# Nanobody edits against a Nostoc VapC toxin

This site posed the problem of covering a largely nonpolar surface, spread over helices, strands and loops, without stranding the polar groups among it. The target was a VapC family toxin from a type II toxin-antitoxin system of an unclassified Nostoc, and the binder was a 125-residue nanobody (VHH). All structures and binding changes here came from computational modelling, not measurement.

Target sequence: MIVDPLNDILLSPASYWEIAIKVSIGKYQIPGNFETWMEHQIQVNELEILPIKVAHAAVIVTLPFHHKDPFDRLLVAQALTEKIPIISVDAALDNYPVTRYW

Starting nanobody: QVQLVESGGGSVQAGGSLRLSCVASGDTSGILFMGWFRQAPGKEREGVAALNVGLGITYYADSVKGRFTVSLDNAKNTVYLQMNSLKPEDTALYYCAALVNTGSNPKDRDFEDYWGQGTQVTVSA

Backbone model:
Amino acid sequence: MIVDPLNDILLSPASYWEIAIKVSIGKYQIPGNFETWMEHQIQVNELEILPIKVAHAAVIVTLPFHHKDPFDRLLVAQALTEKIPIISVDAALDNYPVTRYW
Amino acid sequence: QVQLVESGGGSVQAGGSLRLSCVASGDTSGILFMGWFRQAPGKEREGVAALNVGLGITYYADSVKGRFTVSLDNAKNTVYLQMNSLKPEDTALYYCAALVNTGSNPKDRDFEDYWGQGTQVTVSA
């Protein structure tokens, strides 16, 4: 997840795409329909969607491989481009010039 | 206010397994993430595993991926860490942590982290 330092918690589409993949391959289970469940989680957690822009993807082209997970790499790219912090327990992300909470 | 109580630590031989538990109590409605950190002697505290409480997304340090599993029982407000294939380098004091958004106002980021007292895990060769 990505945090606007002045406002709300932002959710990248990359994150719910990752969840959908994990559900589809049996590595994660959700109650009921994915679309309904996901929309409900966005609403009740008051998440704001941070759309993926070409500028975000462009950062990935030259992003060093301190972390190899494609979903985390996109989150880092968005955080770098937008100049906002990322919430992660993964200290490998500290090798990027991104502010990491936790 | 959130209180976190860990349990399940102990000593095991290399290759063994342990399961840590952490029960959250108090005002748990604002918890965004729950997870596990560890600190070995002479080292900095490092993140081990975490999950997003609302979304269920899990995160792992590379050093434990494939061996450790974090999970949540929402009905019991309990997060677990299943540790398999333990190695001597996993020896550390393990902390349960929660990241809480205490602000309802989006203008100020009001994240507070809460920590347990820690539970020792010792893995002998």

Numbering runs sequentially along each chain rather than following an antibody scheme. Initially, the binder's Phe33, Phe37, Ala50, Ala97 and Leu99 surrounded the target's Trp102. CDR2 reached the target's Ile19, Tyr28 and Gln41, and CDR3 lay against its N-terminal stretch. Each candidate was made from, and compared with, the best design so far, called the parent sequence.

## Gly35Leu and Gly54Tyr

According to the structural model, Gly35Leu with Gly54Tyr sharply decreased binding. Gly35 in CDR1 had grazed the target's Trp102, and Gly54 in CDR2 its Gln41 and Asn45. The candidate had no reliable docked position. Either side chain may have needed more room than its glycine left.

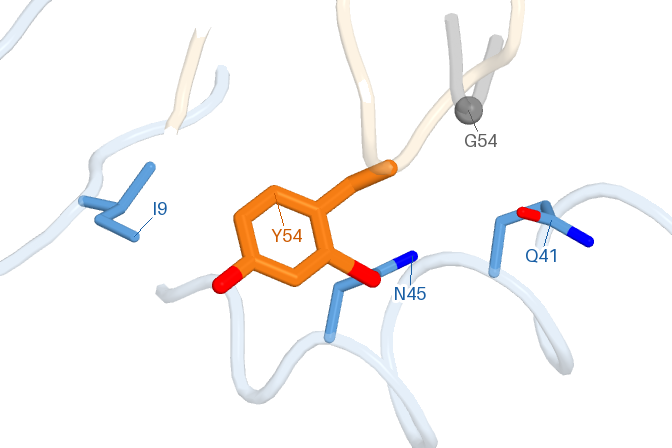
Gly54Tyr beside the target's Ile9, Gln41 and Asn45, with the old side chain gray, the new one orange and target residues blue, as in all close-ups. Dashes in these pictures mark polar contacts in a single prediction; the text follows the consensus of the predictions, so the two can differ.

## Asn101Tyr and Arg109Met

The CDR3 pair Asn101Tyr and Arg109Met was flagged for a possible affinity loss. The binder's Asn101 had brushed the target's Ile9, while Arg109 had rested on its Val3, Asp4 and Pro5. Both replacements were more hydrophobic, but the model could not place the candidate with confidence, leaving the cause open.

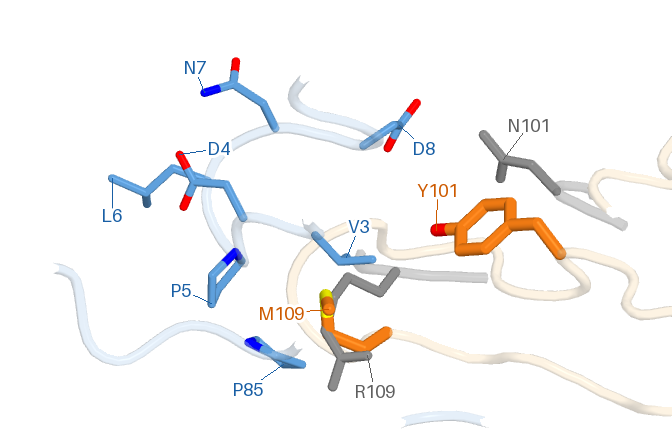
Arg109Met and Asn101Tyr with the target's Val3 to Asp8 and Pro85.

## Asn52Ser and Asp113Met

With Asn52Ser and Asp113Met applied, binding was expected to persist about unchanged. In CDR2, Ser52 gave up a faint contact with the target's Met1. In CDR3, Met113 settled against the target's Trp102, which aspartate had only skimmed. Nearby, the binder's Tyr59 gained packing on the target's Val89 while Phe37 and Ala50 lost it, so gains and losses may have cancelled.

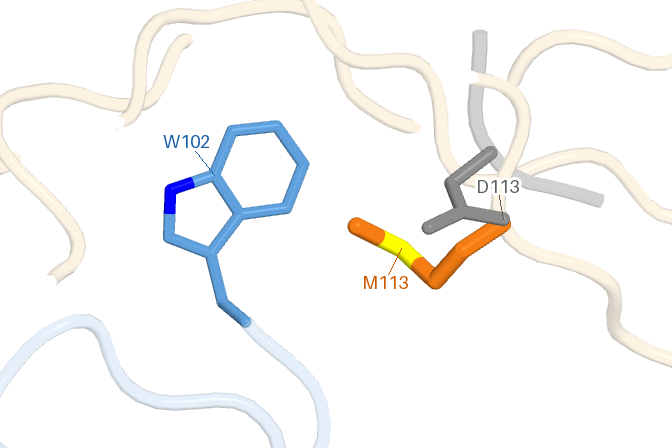
Asp113Met next to the target's Trp102.

## Pro106Arg and Lys107Tyr

Against the target, the Pro106Arg and Lys107Tyr candidate was predicted to perform on par with the parent sequence. Pro106 in CDR3 had shared a backbone hydrogen bond with the target's Asn7, whereas Arg106 formed salt bridges with its Asp8 and Glu48. Tyr107 stayed as peripheral as the lysine. Exposed charge pairs compete with water, which may explain the lack of gain.

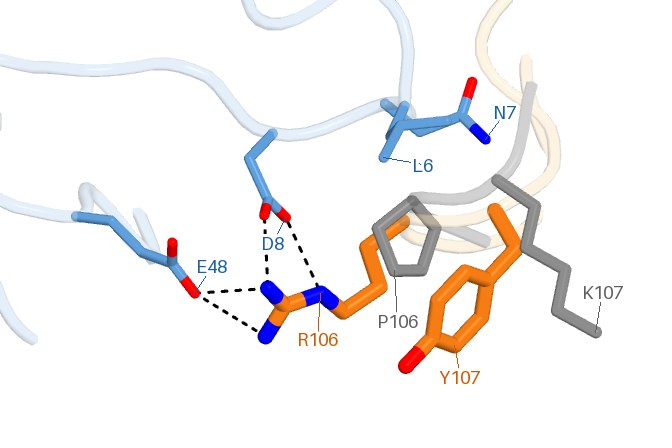
Pro106Arg and Lys107Tyr with the target's Leu6, Asn7, Asp8 and Glu48.

## Ile57Thr and Arg109Ser

The structural model indicated that Ile57Thr with Arg109Ser increased binding. Thr57 in CDR2 kept isoleucine's packing on the target's Ile19 and added its Tyr28. Ser109 left arginine's place along the target's Val3 to Pro5, instead lying against Asn7 and hydrogen bonding to its backbone. A short hydroxyl side chain plausibly suited that strand, though either edit could have supplied the gain. This candidate became the parent sequence.

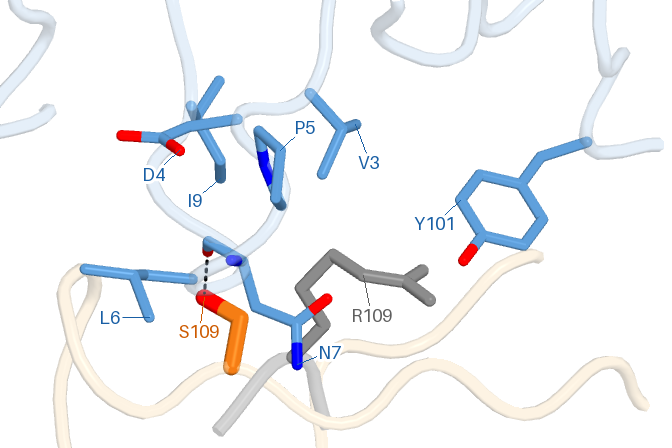
Arg109Ser with the target's Val3 to Asn7, Ile9 and Tyr101.

## Phe33Val, Tyr59Leu and Ala97Trp

Phe33Val, Tyr59Leu and Ala97Trp drew a flag for a possible large affinity loss, and no dependable complex emerged. Phe33 in CDR1 had covered the target's Met1, Ile87 and Trp102, Ala97 in CDR3 had also met Trp102, and Tyr59 in CDR2 had just reached Val89. Shrinking one neighbor of the target's tryptophan while greatly enlarging another probably spoiled the fit around it.

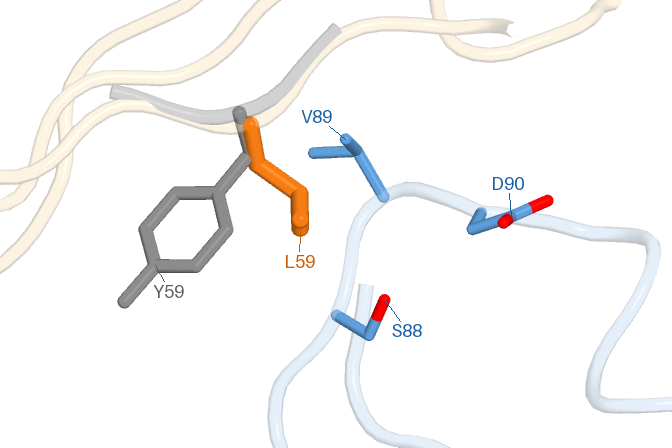
Tyr59Leu, laid onto the earlier design's pose, near the target's Ser88, Val89 and Asp90.

## Leu55Val and Ala97Thr

When Leu55Val and Ala97Thr were applied, predicted binding weakened greatly, with no trustworthy pose. Leu55 in CDR2 had leaned on the target's Gln41 and made a backbone hydrogen bond to its Tyr28. Valine has less reach, and threonine may have crowded the target's Trp102 where alanine had fitted.

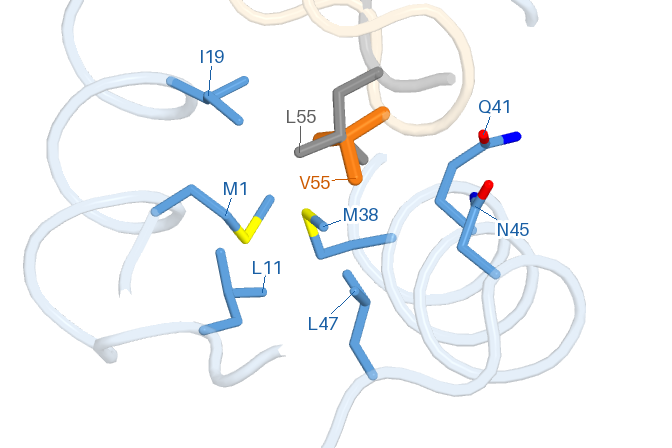
Leu55Val among the target's Met1, Leu11, Ile19, Met38, Gln41, Asn45 and Leu47.

## Lys107Arg, Phe111Leu and Asp113Ala

The candidate with Lys107Arg, Phe111Leu and Asp113Ala, all in CDR3, roughly matched the parent sequence in modelled binding. Arg107 lacked the salt bridge that lysine by then made with the target's Glu48. Leu111 kept phenylalanine's contacts with the target's Val3, Ile9 and Tyr101 and added Ile87, suggesting that an aromatic ring was unnecessary there. Ala113, like aspartate, hardly met the target's Trp102.

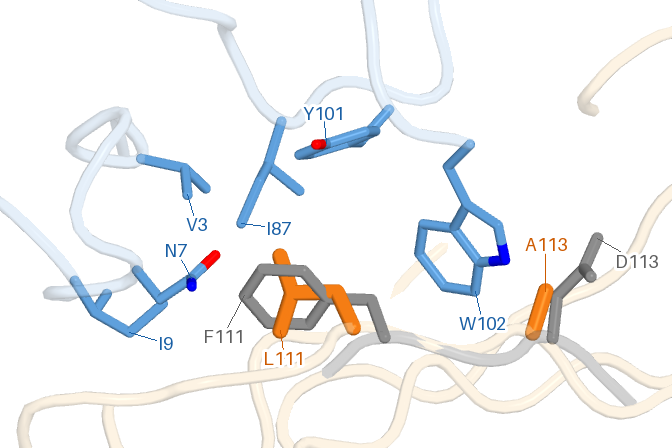
Phe111Leu and Asp113Ala with the target's Val3, Asn7, Ile9, Ile87, Tyr101 and Trp102.

## Thr57Ile and Ser109Tyr

According to the model, Thr57Ile with Ser109Tyr decreased binding. The restored Ile57 still met the target's Ile19 but traded packing on Tyr28 for a backbone hydrogen bond to it. Tyr109 spread over the target's Val3, Pro5, Pro85 and Tyr101, losing serine's bond to Asn7. The broader coverage apparently did not repay what serine, threonine or both had provided.

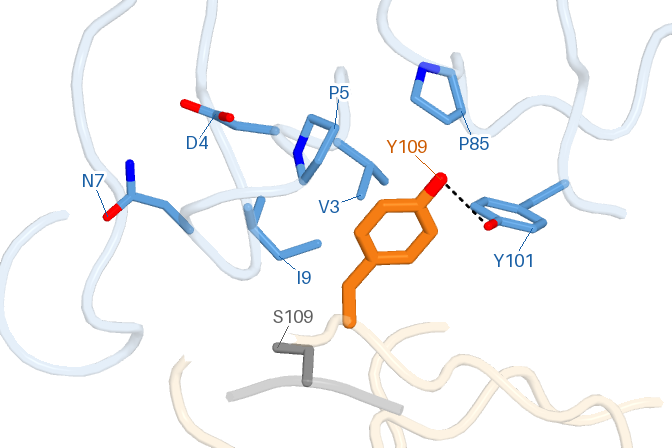
Ser109Tyr with the target's Val3, Asp4, Pro5, Asn7, Ile9, Pro85 and Tyr101.

## Gly54Leu, Asp110Asn and Asp113Lys

Gly54Leu, Asp110Asn and Asp113Lys were flagged for a possible large affinity gain. Leu54 packed against the target's Met1 and Asn45, where glycine had offered almost nothing. Lys113 lay on the target's Trp102 and hydrogen bonded to its backbone, while position 110 in CDR3 still had no lasting contact. Around them, the binder's Phe33 picked up the target's Val89 and Leu99 its Tyr101, while Phe37 released Val89 and Ala97 released Trp102.

Filling a nonpolar gap and removing negative charge near the end of the target chain could both have helped, but neither was tested alone. All three edits were carried forward.

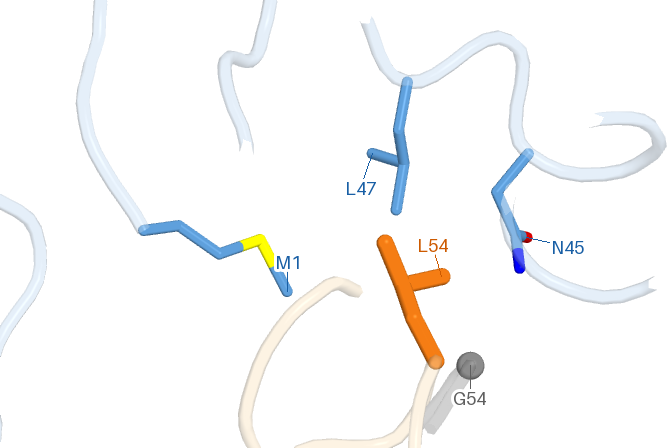
Gly54Leu beside the target's Met1, Asn45 and Leu47.

## Ala50Val and Leu54Thr

With Ala50Val and Leu54Thr in CDR2, binding was expected to weaken markedly. Val50 still touched the target's Val89 and Trp102, and Thr54 its Met1 and Asn45. However, the binder's Phe33 lost the target's Val89 and Leu55 lost Gln41, although Phe111 gained Ile87. Valine may have displaced its neighbors, or threonine may have buried less nonpolar surface than leucine.

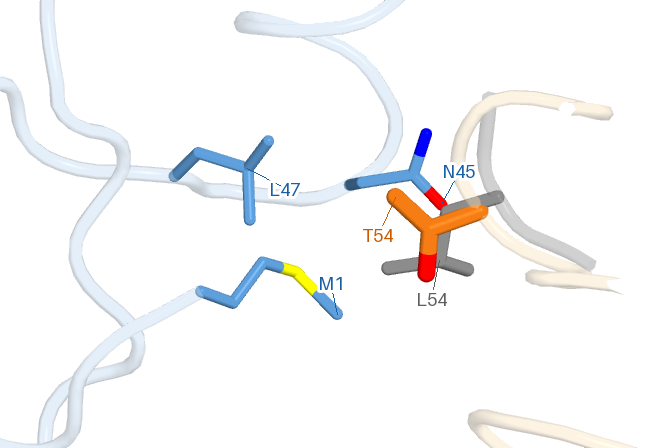
Leu54Thr beside the target's Met1, Asn45 and Leu47.

## Thr58Asn and Tyr59Ala

Against the target, the Thr58Asn and Tyr59Ala candidate was predicted to perform worse than the parent sequence. Position 58 in CDR2 had no persistent contact either way. Tyr59 by then packed on the target's Val89, as did Ala59, so the contact partners did not explain the drop. A methyl group may simply have covered the valine less well than a ring.

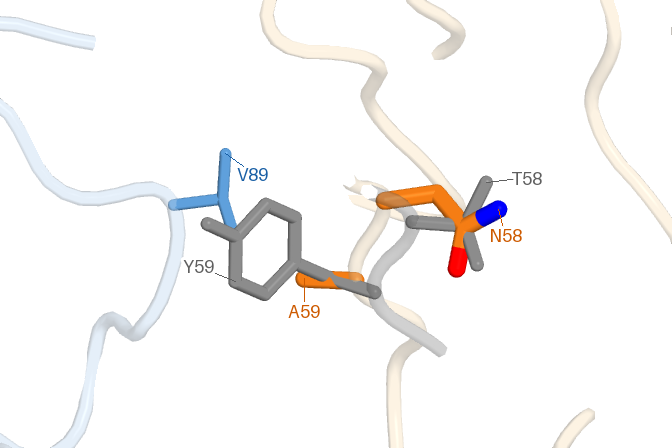
Tyr59Ala and Thr58Asn near the target's Val89.

## Phe33Glu and Leu99Glu

In the structural model, Phe33Glu with Leu99Glu cut binding steeply and left the pose uncertain. The binder's Phe33 and Leu99, in CDR1 and CDR3, had together covered the target's Ile87, Val89, Tyr101 and Trp102. Burying carboxylates there would probably have stripped them of water without providing a countercharge.

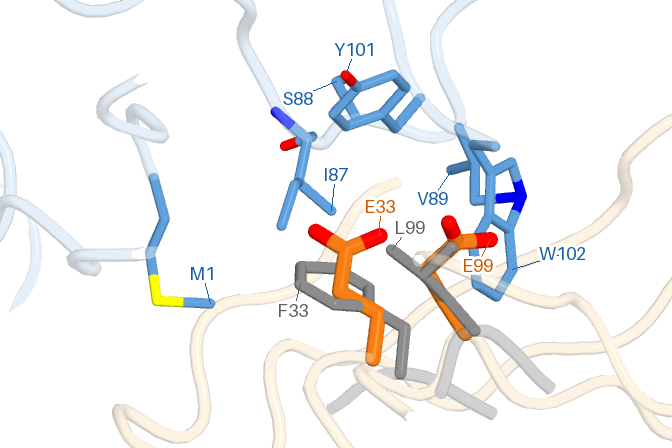
Phe33Glu and Leu99Glu with the target's Met1, Ile87, Ser88, Val89, Tyr101 and Trp102.

## Phe33Trp, Leu55Gln and Ala98Gln

Phe33Trp, Leu55Gln and Ala98Gln raised a flag for a possible severe affinity loss, with no convincing placement on the target. Tryptophan may have been too large for Phe33's space by the target's Ile87, Val89 and Trp102. Gln55 put an amide where leucine had rested on the target's Gln41, and Gln98 enlarged a CDR3 residue at the fringe of Trp102. The effects could not be separated.

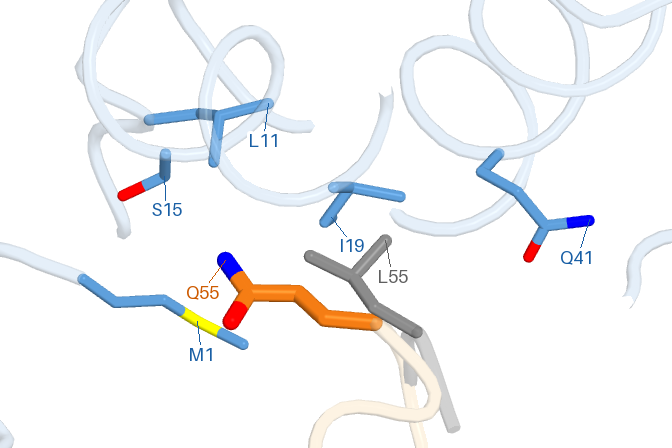
Leu55Gln, laid onto the earlier design's pose, with the target's Met1, Leu11, Ser15, Ile19 and Gln41.

## Leu32His and Thr58Pro

When Leu32His and Thr58Pro were applied, computed binding weakened. His32 in CDR1 kept leucine's contact with the target's Ile9. Pro58 newly reached the target's Tyr28, to which Thr57 also gained a backbone hydrogen bond. These additions did not account for the loss. A polar ring may have suited Ile9 poorly, or proline may have strained CDR2.

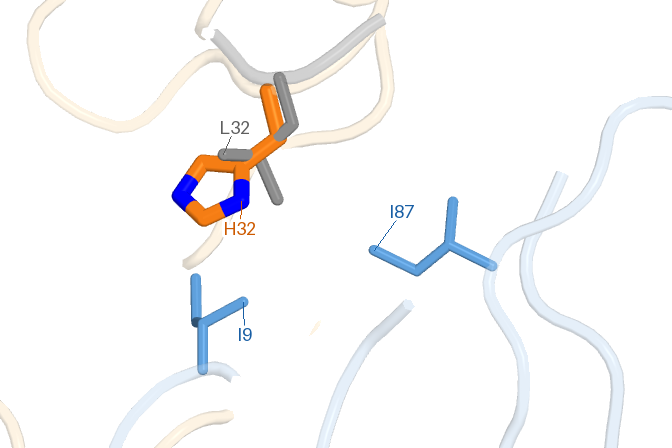
Leu32His beside the target's Ile9 and Ile87.

## Leu55Phe and Phe111Pro

The Leu55Phe and Phe111Pro candidate was predicted to outperform the parent sequence. Phe55 kept leucine's contacts with the target's Tyr28 and Gln41 and extended to its Leu11, Ile19, Trp37, Met38 and Leu47, apparently filling a hydrophobic pocket beside the helices. Pro111 retained the target's Val3 and Tyr101 but let go of Ile9. The binder's Leu54 also gained the target's Leu47, and Asn110 hydrogen bonded to its Tyr101. Pocket filling was a plausible cause, though proline may have helped by shaping CDR3. Both edits were kept.

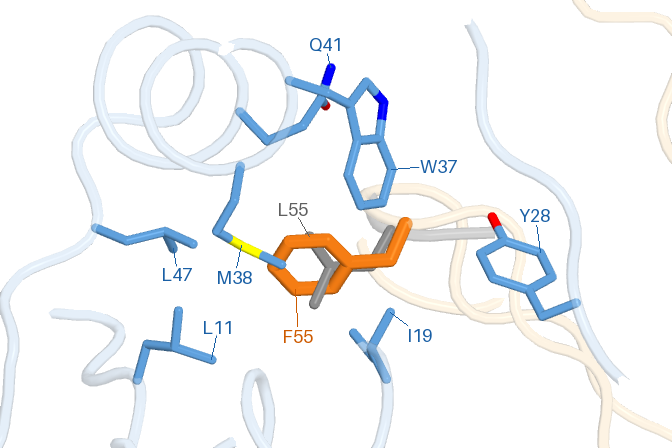
Leu55Phe among the target's Leu11, Ile19, Tyr28, Trp37, Met38, Gln41 and Leu47.

## What the predictions favored

The best design carried Gly54Leu, Leu55Phe, Ile57Thr, Arg109Ser, Asp110Asn, Phe111Pro and Asp113Lys. Its interface was modelled with confidence, and its predicted binding far exceeded that of the starting nanobody.

Final nanobody: QVQLVESGGGSVQAGGSLRLSCVASGDTSGILFMGWFRQAPGKEREGVAALNVLFGTTYYADSVKGRFTVSLDNAKNTVYLQMNSLKPEDTALYYCAALVNTGSNPKDSNPEKYWGQGTQVTVSA

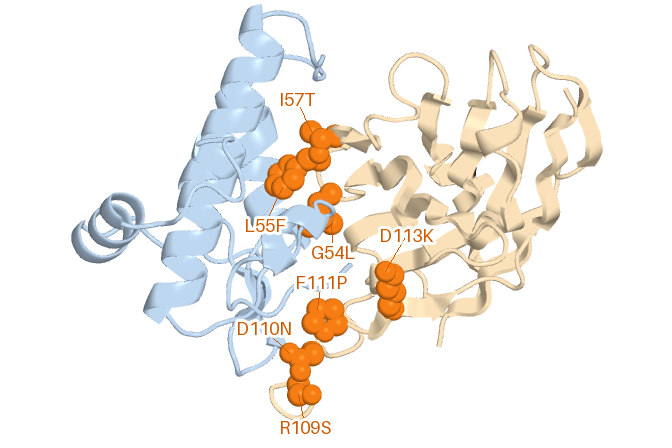
The whole final complex, with the target pale blue, the binder pale orange and side chains differing from the start as orange spheres.

The predictions favored close nonpolar packing in two regions. The target's Ile87, Val89, Tyr101 and Trp102 were covered by the binder's Phe33 and Leu99, supported by Phe37, Tyr59 and a small Ala50. The target's helical pocket took an aromatic ring at binder position 55, flanked by leucine at 54 and threonine at 57.

Along CDR3, the preferred designs had hydrogen-bonding side chains: Asn101 for the target's Asn7, Asn110 for its Tyr101 and Lys113 for the backbone of Trp102. They also had a small serine at 109, although its bond to Asn7 was not seen in the final complex. Position 111 accepted varied nonpolar residues.

Because edits always came in groups, the warnings apply to combinations. The predictions went against candidates that put charge at binder positions 33 and 99, resized Phe33, enlarged Gly35, Ala50, Ala97 or Ala98, trimmed Tyr59, placed tyrosine or threonine at 54, or made position 55 shorter or polar.